Designing a minibinder against a glutamine amidotransferase-related protein

An exposed β-strand flanked by nonpolar side chains poses a double problem: a binder must satisfy the strand's backbone hydrogen bonds while fitting the oily surface around it. Such a site was the subject here, on a glutamine amidotransferase-related protein from Pseudomonadota. All structures and outcomes were predicted by computation, and binding was never measured.

Target sequence: MGAQLIATALGAEVYKGHVKEIGWSRLVLNNQGLASPLRHLENVHVLHWHGDTFDIPESAKRLAGSMYYPNQAFSVGLNILALQFHAEVDPHTFERWLIGHTAELNQAQVDILTLRQENTYYGKPLQEKANLLL

Starting binder, 64 residues: QNSSGYLIIDLPAFEEAFKEIGSEEKLEKLLDKEFDKNGVSEESRKIMKRFLKARIKRIKKELN

Predicted structure:
């Protein structure tokens, strides 16, 4: 009864996930994701930086997940895409995130040097492909 | 502008905008303007607004 009510109301919850997901990884696109503009991101790493996850709204279409969370992107209707990951990461913004979030990174046991190094490999390819999407 | 023909809702950026602006009303007006520019149906607006309100509720809980 409760699940049916939530489904009828088309509601979606946002809540704390079981792990913080911080770092570069590839999306896991489903068939609908591959048929969407997200296809441009199939072969690049995107930046994840979140501790919350969410349910896909009823009537929305799930497009992509990650290794840790199946819900990373969805579409609503004909022309809305909602993205949980960072598809636009310029080098200046990235360094400010690293400096401003050192305590969070340490608590999550994320190696800042590794994250900075990975940005040199993955940042520009992401930017190039995201321009086709954004 | 985007080349996909989609309105892209960057959820992390939306959350940062809320933290900076501090007003759901102002943010909703900006969102409605983007919905208008992109021809978003009323049904899709309802779905998306409900979801975004849930994210704002989560942010408010963390701040307090």
């Amino acid at each position: 009864m409760g699940a049916q009510l939530i489904a009828t109301a088309l509601g979606a919850e946002v809540y704390k996930g079981h792990v913080k997901e911080i770092g570069w990884s590839r999306l896991v696109l489903n068939n609908q994701g591959l048929a969407s503009p997200l296809r441009h991101l199939e072969n690049v790493h995107v930046l994840h930086w979140h501790g919350d996850t969410f349910d896909i709204p009823e009537s929305a279409k799930r497009l992509a997940g990650s290794m840790y969370y199946p819900n990373q992107a969805f579409s609503v209707g004909l022309n809305i895409l909602a993205l949980q990951f960072h598809a636009e990461v310029d080098p200046h913004t990235f360094e400010r995130w690293l400096i401003g979030h050192t305590a969070e990174l340490n608590q999550a046991q994320v190696d800042i040097l590794t994250l900075r190094q990975e940005n040199t490999y993955y940042g520009k390819p992401l930017q190039e492909k995201a321009n086709l999407l954004l | 502008q985007n080349s996909s023909g989609y309105l892209i809702i960057d959820l992390p950026a939306f959350e940062e905008a809320f933290k900076e602006i501090g007003s759901e009303e102002k943010l909703e007006k900006l969102l409605d303007k983007e919905f208008d520019k992109n021809g978003v149906s009323e049904e899709s607006r309802k779905i998306m607004k409900r979801f975004l309100k849930a994210r704002i509720k989560r942010i408010k809980k963390e701040l307090n």

The binder's strand paired through L7 and I9 with target N79, L81 and L83, while its third helix lay across target V14, F54, F74 and V76. Each design was made from, and compared with, the best so far, called the reference. All mutations were in the binder.

Design 1. Q1V with F51L ranked far worse, and no reliable pose was predicted. Terminal Q1 had made no lasting contact, whereas F51, in the third helix, had rested against target V14, F54, P57 and F74. Exchanging its ring for a smaller leucine was the likelier cause, although neither mutation was tested alone.

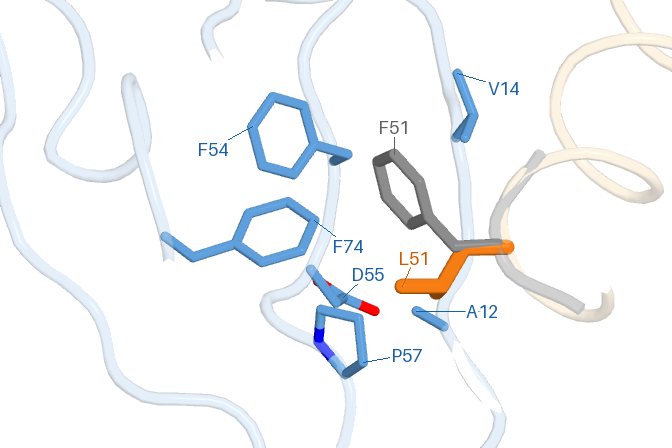
F51L overlaid on the reference pose near target V14, F54, P57 and F74, with the old side chain gray, the new one orange and target residues blue. The close-ups each come from a single predicted structure, whose polar contacts are dashed; a bond that most other predictions lack is treated as absent in the text.

Design 2. The third-helix pair I47D and R58E ranked worse. Position 47 traded nonpolar contact with target V76 for a hydrogen bond to target S59. Reversing the charge at 58 removed a salt bridge to target D52 and packing on V14 and K16, and binder R55 also lost its contacts. The new hydrogen bond apparently could not repay these losses.

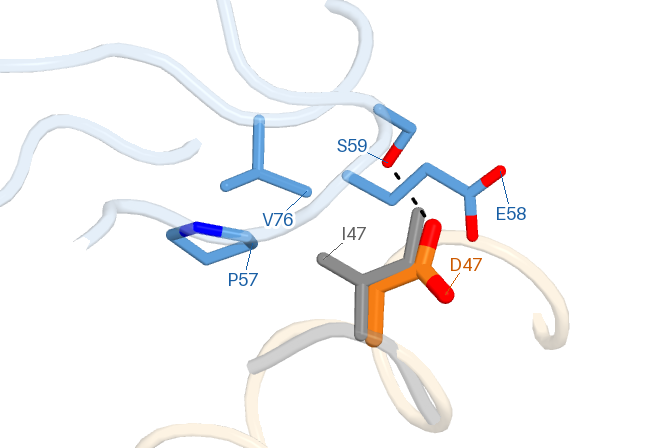
I47D beside target P57, E58, S59 and V76.

Design 3. Combining L7V, I8A, A54L and R55K gave a far worse ranking and an uncertain pose. On the strand, alanine offered little to replace I8's packing on target L81, L83 and L134. In the third helix, position 54 grew bulkier and lysine replaced an arginine hydrogen-bonded to target Q84. These effects could not be separated.

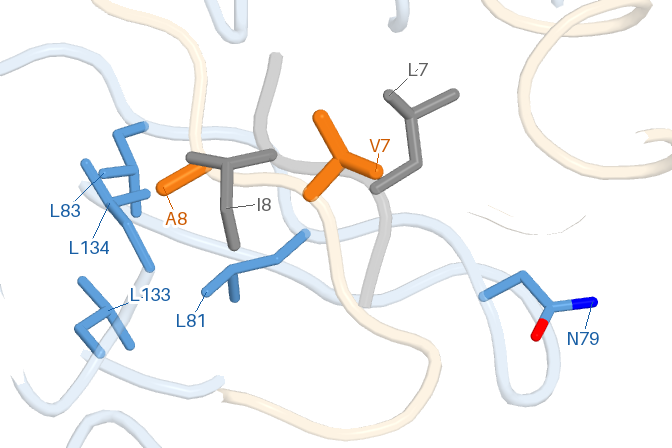
I8A and L7V near target N79, L81, L83 and L134.

Design 4. With Y6E and R50L, the binder ranked far worse and could not be placed reliably. Helical R50 had only grazed the target, but Y6, just before the strand, had covered target P37, N79, I80 and L81. A carboxylate probably suited that largely nonpolar patch poorly.

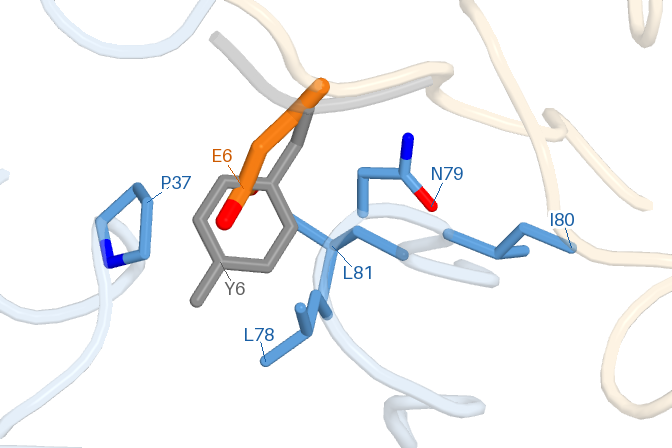
Y6E among target P37, N79, I80 and L81.

Design 5. S4F plus M48N also ranked far worse, without a credible pose. Loop residue S4 had touched target P37 and hydrogen-bonded to the backbone of L133. M48 had reached from the third helix to target F74, I80 and A82, a surface that a short, polar asparagine would be expected to fit badly.

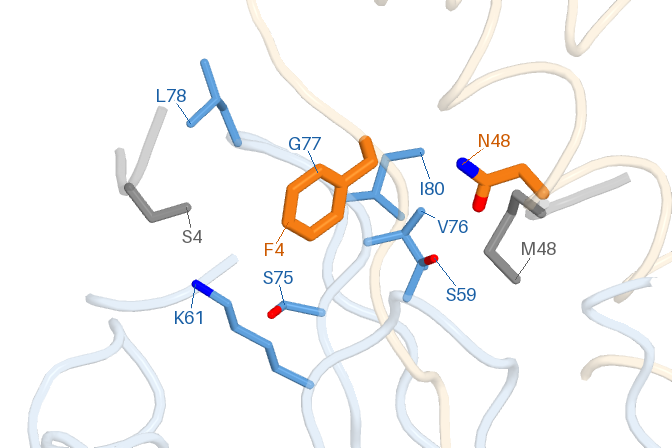
S4F and M48N overlaid on the reference pose, with target V76, G77, L78 and I80.

Design 6. G5A, Y6L, L7F and M48D together ranked worse, and the binder docked differently. A5 now met target H86, L6 met target M1 and G2, and F7 packed on target L83, A87 and E88 instead of pairing with N79 and L81. D48 left the nonpolar patch for a salt bridge with target R39. The new contacts evidently did not match the value of the old arrangement.

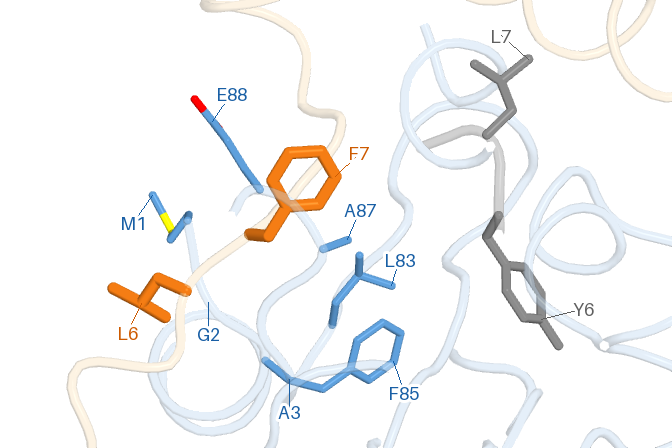
Y6L and L7F near target M1, G2, L83, A87 and E88, with the old binder overlaid on the new pose.

Design 7. S3F and I8L ranked far worse, leaving the pose unresolved. Loop residue S3 had hydrogen-bonded to the backbone of target L132 and L134, and phenylalanine has no hydroxyl to offer. Leucine kept position 8 nonpolar but lacked the β-branching that favors a strand. Either mutation could have been responsible.

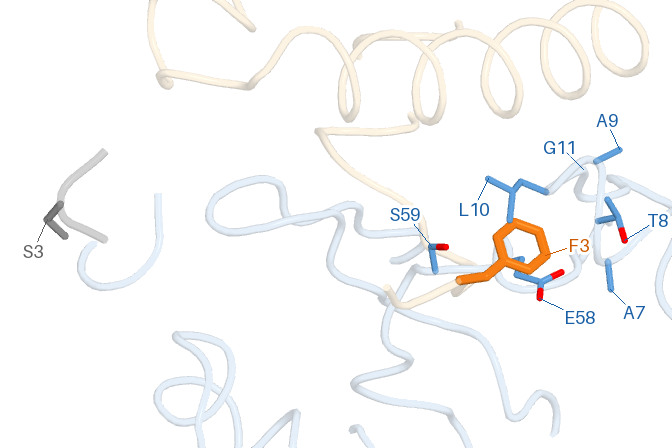
S3F overlaid on the reference pose, with target A7, T8, A9, L10 and G11.

Design 8. A far worse ranking followed S3Y and E62D, again with no dependable pose. Near the end of the third helix, aspartate retained the negative charge that had sat close to target D52. Tyrosine may have been too large for the place S3 held beside target L132 and L134.

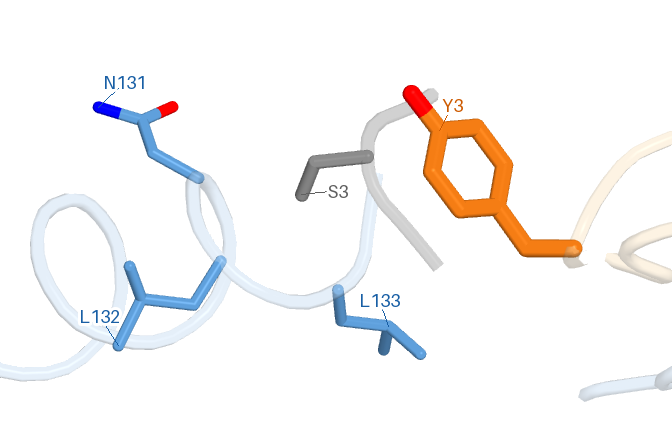
S3Y overlaid on the reference pose near target N131, L132 and L133.

Design 9. The double mutation I8F, L11F ranked far worse and yielded no trustworthy complex. I8 and L11, the latter opening the first helix, had both packed along the target strand, meeting at its L83. Two rigid rings may have crowded the backbones that needed to pair there.

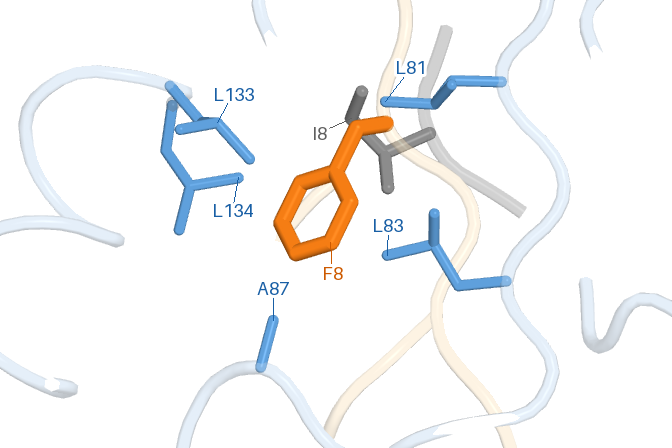
I8F against target L81, L83 and L134.

Design 10. L11I with R55I ranked far better and became the reference. I11 kept the backbone hydrogen bond to target L83 and the packing on A82, L83 and Q84, and additionally reached target F54. I55 stayed on target V14 but gave up the hydrogen bond to Q84, while binder S3 lost its backbone bond to target L134. Better nonpolar fit plausibly outweighed the lost bonds, though neither mutation could be credited alone.

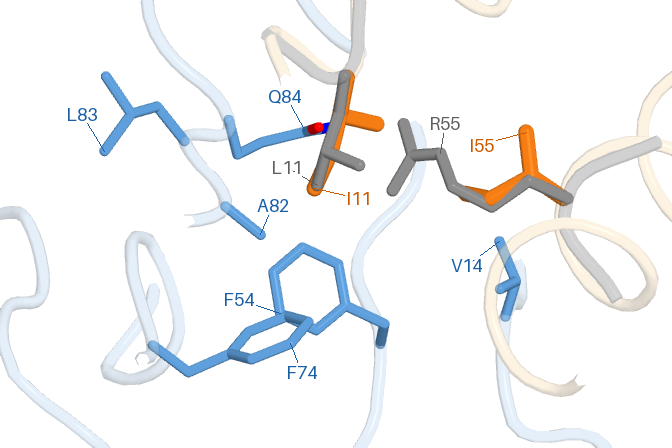
L11I and R55I among target V14, F54, A82, L83 and Q84.

Design 11. Adding S4R and S44D left the ranking about the same, and the reference stood. Position 4, now without a lasting target contact, gained none as arginine. In the third helix, D44 packed on target V76, which serine had only brushed, and binder A54 settled against target V14. Neither contact brought an evident benefit.

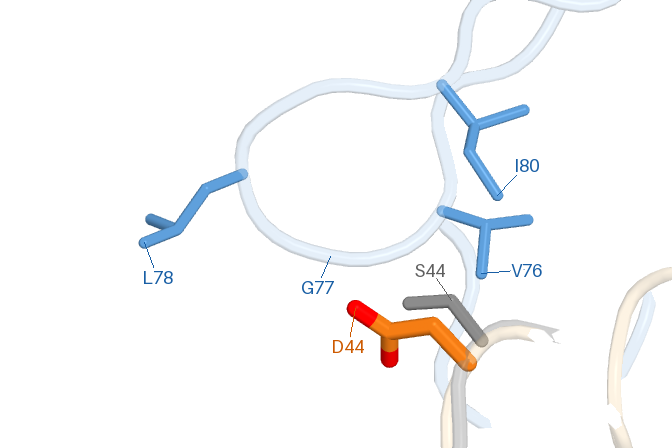
S44D beside target V76, G77 and I80.

Design 12. The set N2S, S4Q, L7R and F51M ranked far worse, and the pose became uncertain. Positions 2 and 4 had been free of steady contacts. L7, however, lay in the paired strand, and F51 had packed on target F54, P57 and F74. As in design 1, loss of the aromatic ring was a plausible contributor.

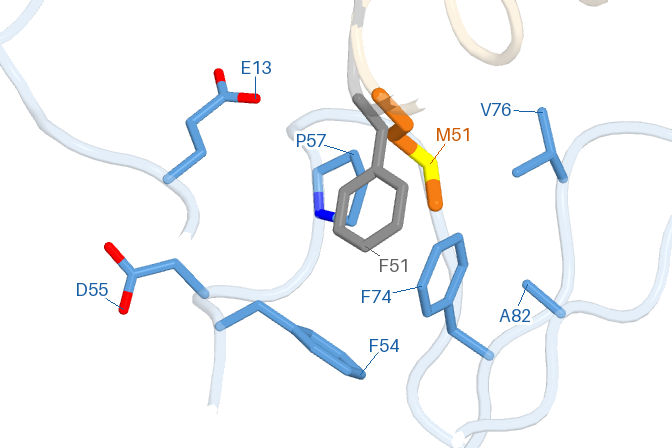
F51M overlaid on the reference pose near target F54, P57 and F74.

Design 13. N2L and I47S ranked far worse. L2 merely skimmed target N131 and L132, while serine at 47 kept little of isoleucine's contact with target V76. Together with design 2, this suggested that position 47 needed nonpolar bulk.

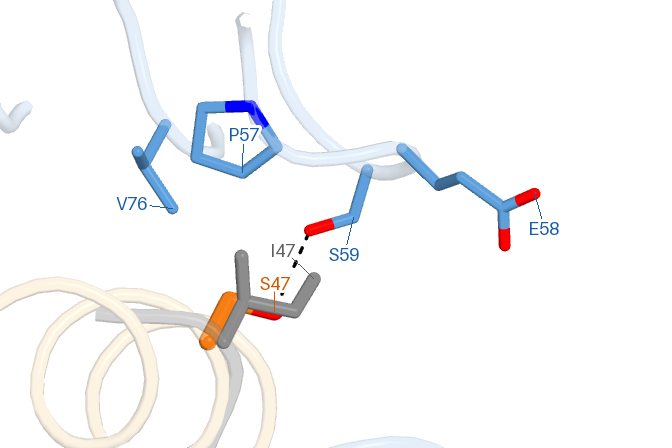
I47S near target P57, S59 and V76.

Design 14. V40T paired with I55L ranked far worse, with no convincing pose. Threonine put a hydroxyl into the loop where V40 had packed on target I80, and leucine altered the shape that had met target V14. The earlier contacts did not readily explain so large an effect from such modest mutations.

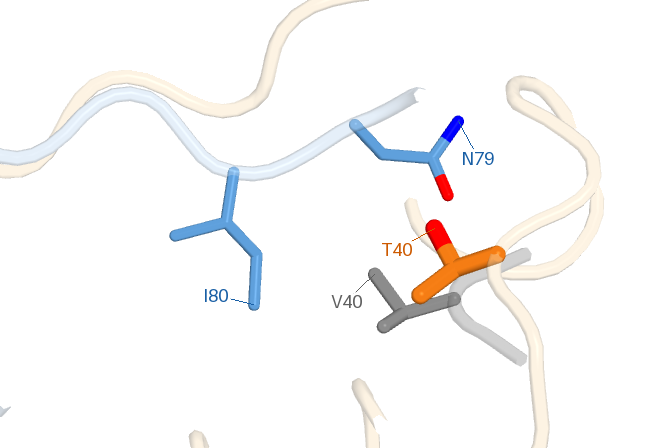
V40T beside target N79 and I80.

Design 15. G5R, I8V, S44D and I59A ranked better, and all were carried into a new reference. V8 remained β-branched and still packed on target L81, L83 and L134. R5 only grazed target N79, and position 59 stayed clear of the target. Binder D10 gained a hydrogen bond and packing with target H86, while I9 and R58 lost packing on target A82 and D52, respectively. The D44 and A54 contacts of design 11 reappeared; since they had brought no gain there, the H86 interaction was a more plausible, though unproven, explanation.

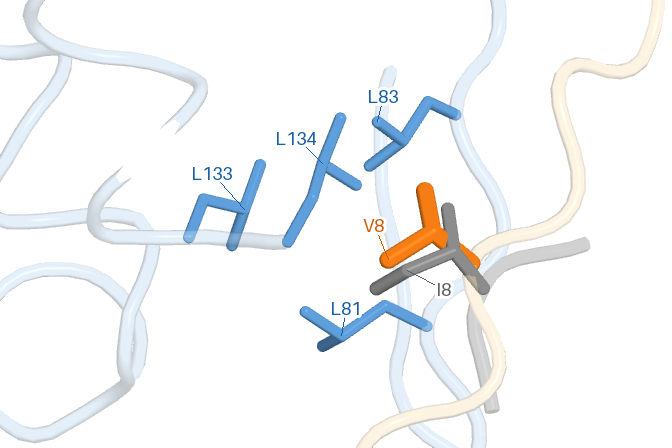
I8V against target L81, L83 and L134.

Design 16. S4R with N38Y ranked about level with the reference, so neither was kept. R4 packed on target L78 and hydrogen-bonded to its backbone. Y38, in the second helix, preserved the bond to target N79, which used the binder's backbone and so did not require asparagine.

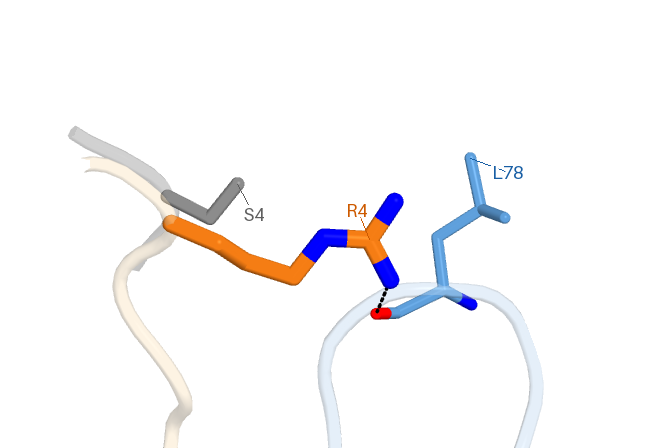
S4R beside target L78.

The best overall was design 15, carrying G5R, I8V, L11I, S44D, R55I and I59A. It ranked far better than the start, and its interface was predicted with confidence.

Final binder: QNSSRYLVIDIPAFEEAFKEIGSEEKLEKLLDKEFDKNGVSEEDRKIMKRFLKAIIKRAKKELN

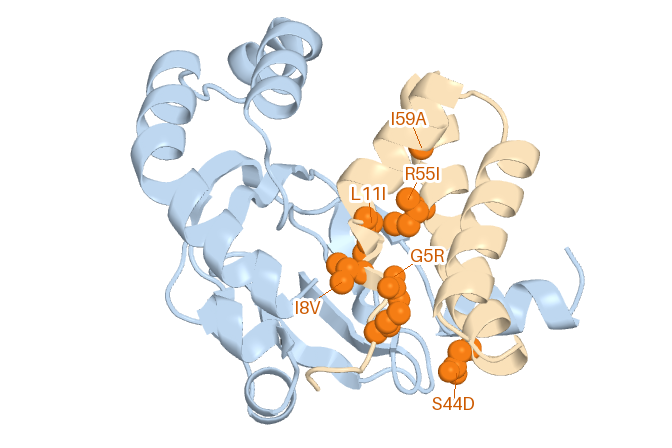
The final complex, with the target pale blue, the binder pale orange and side chains that differ from the start shown as orange spheres.

The predictions favored a binder that paired its backbone at positions 7, 9 and 11 with target N79, L81 and L83, and surrounded that pairing with well-fitted nonpolar side chains. These were β-branched residues at 8 and 11, aromatic rings at 6 and 51, and aliphatic side chains at 40, 47, 48 and 55, facing target I80, V76, F74 and V14. At the margins, the best design paired D10 with target H86 and R58 with target D52.

Because mutations always came in groups, the cautions were inferences. The predictions disfavored designs with polar replacements at 6, 40, 47 or 48, loss of the ring at 51, an acid at 58, or aromatic bulk at 3, 8 or 11. Above all, this target appeared to want the right shape as well as the right polarity, since even leucine in place of isoleucine at 8 or 55 occurred only in designs that ranked far worse.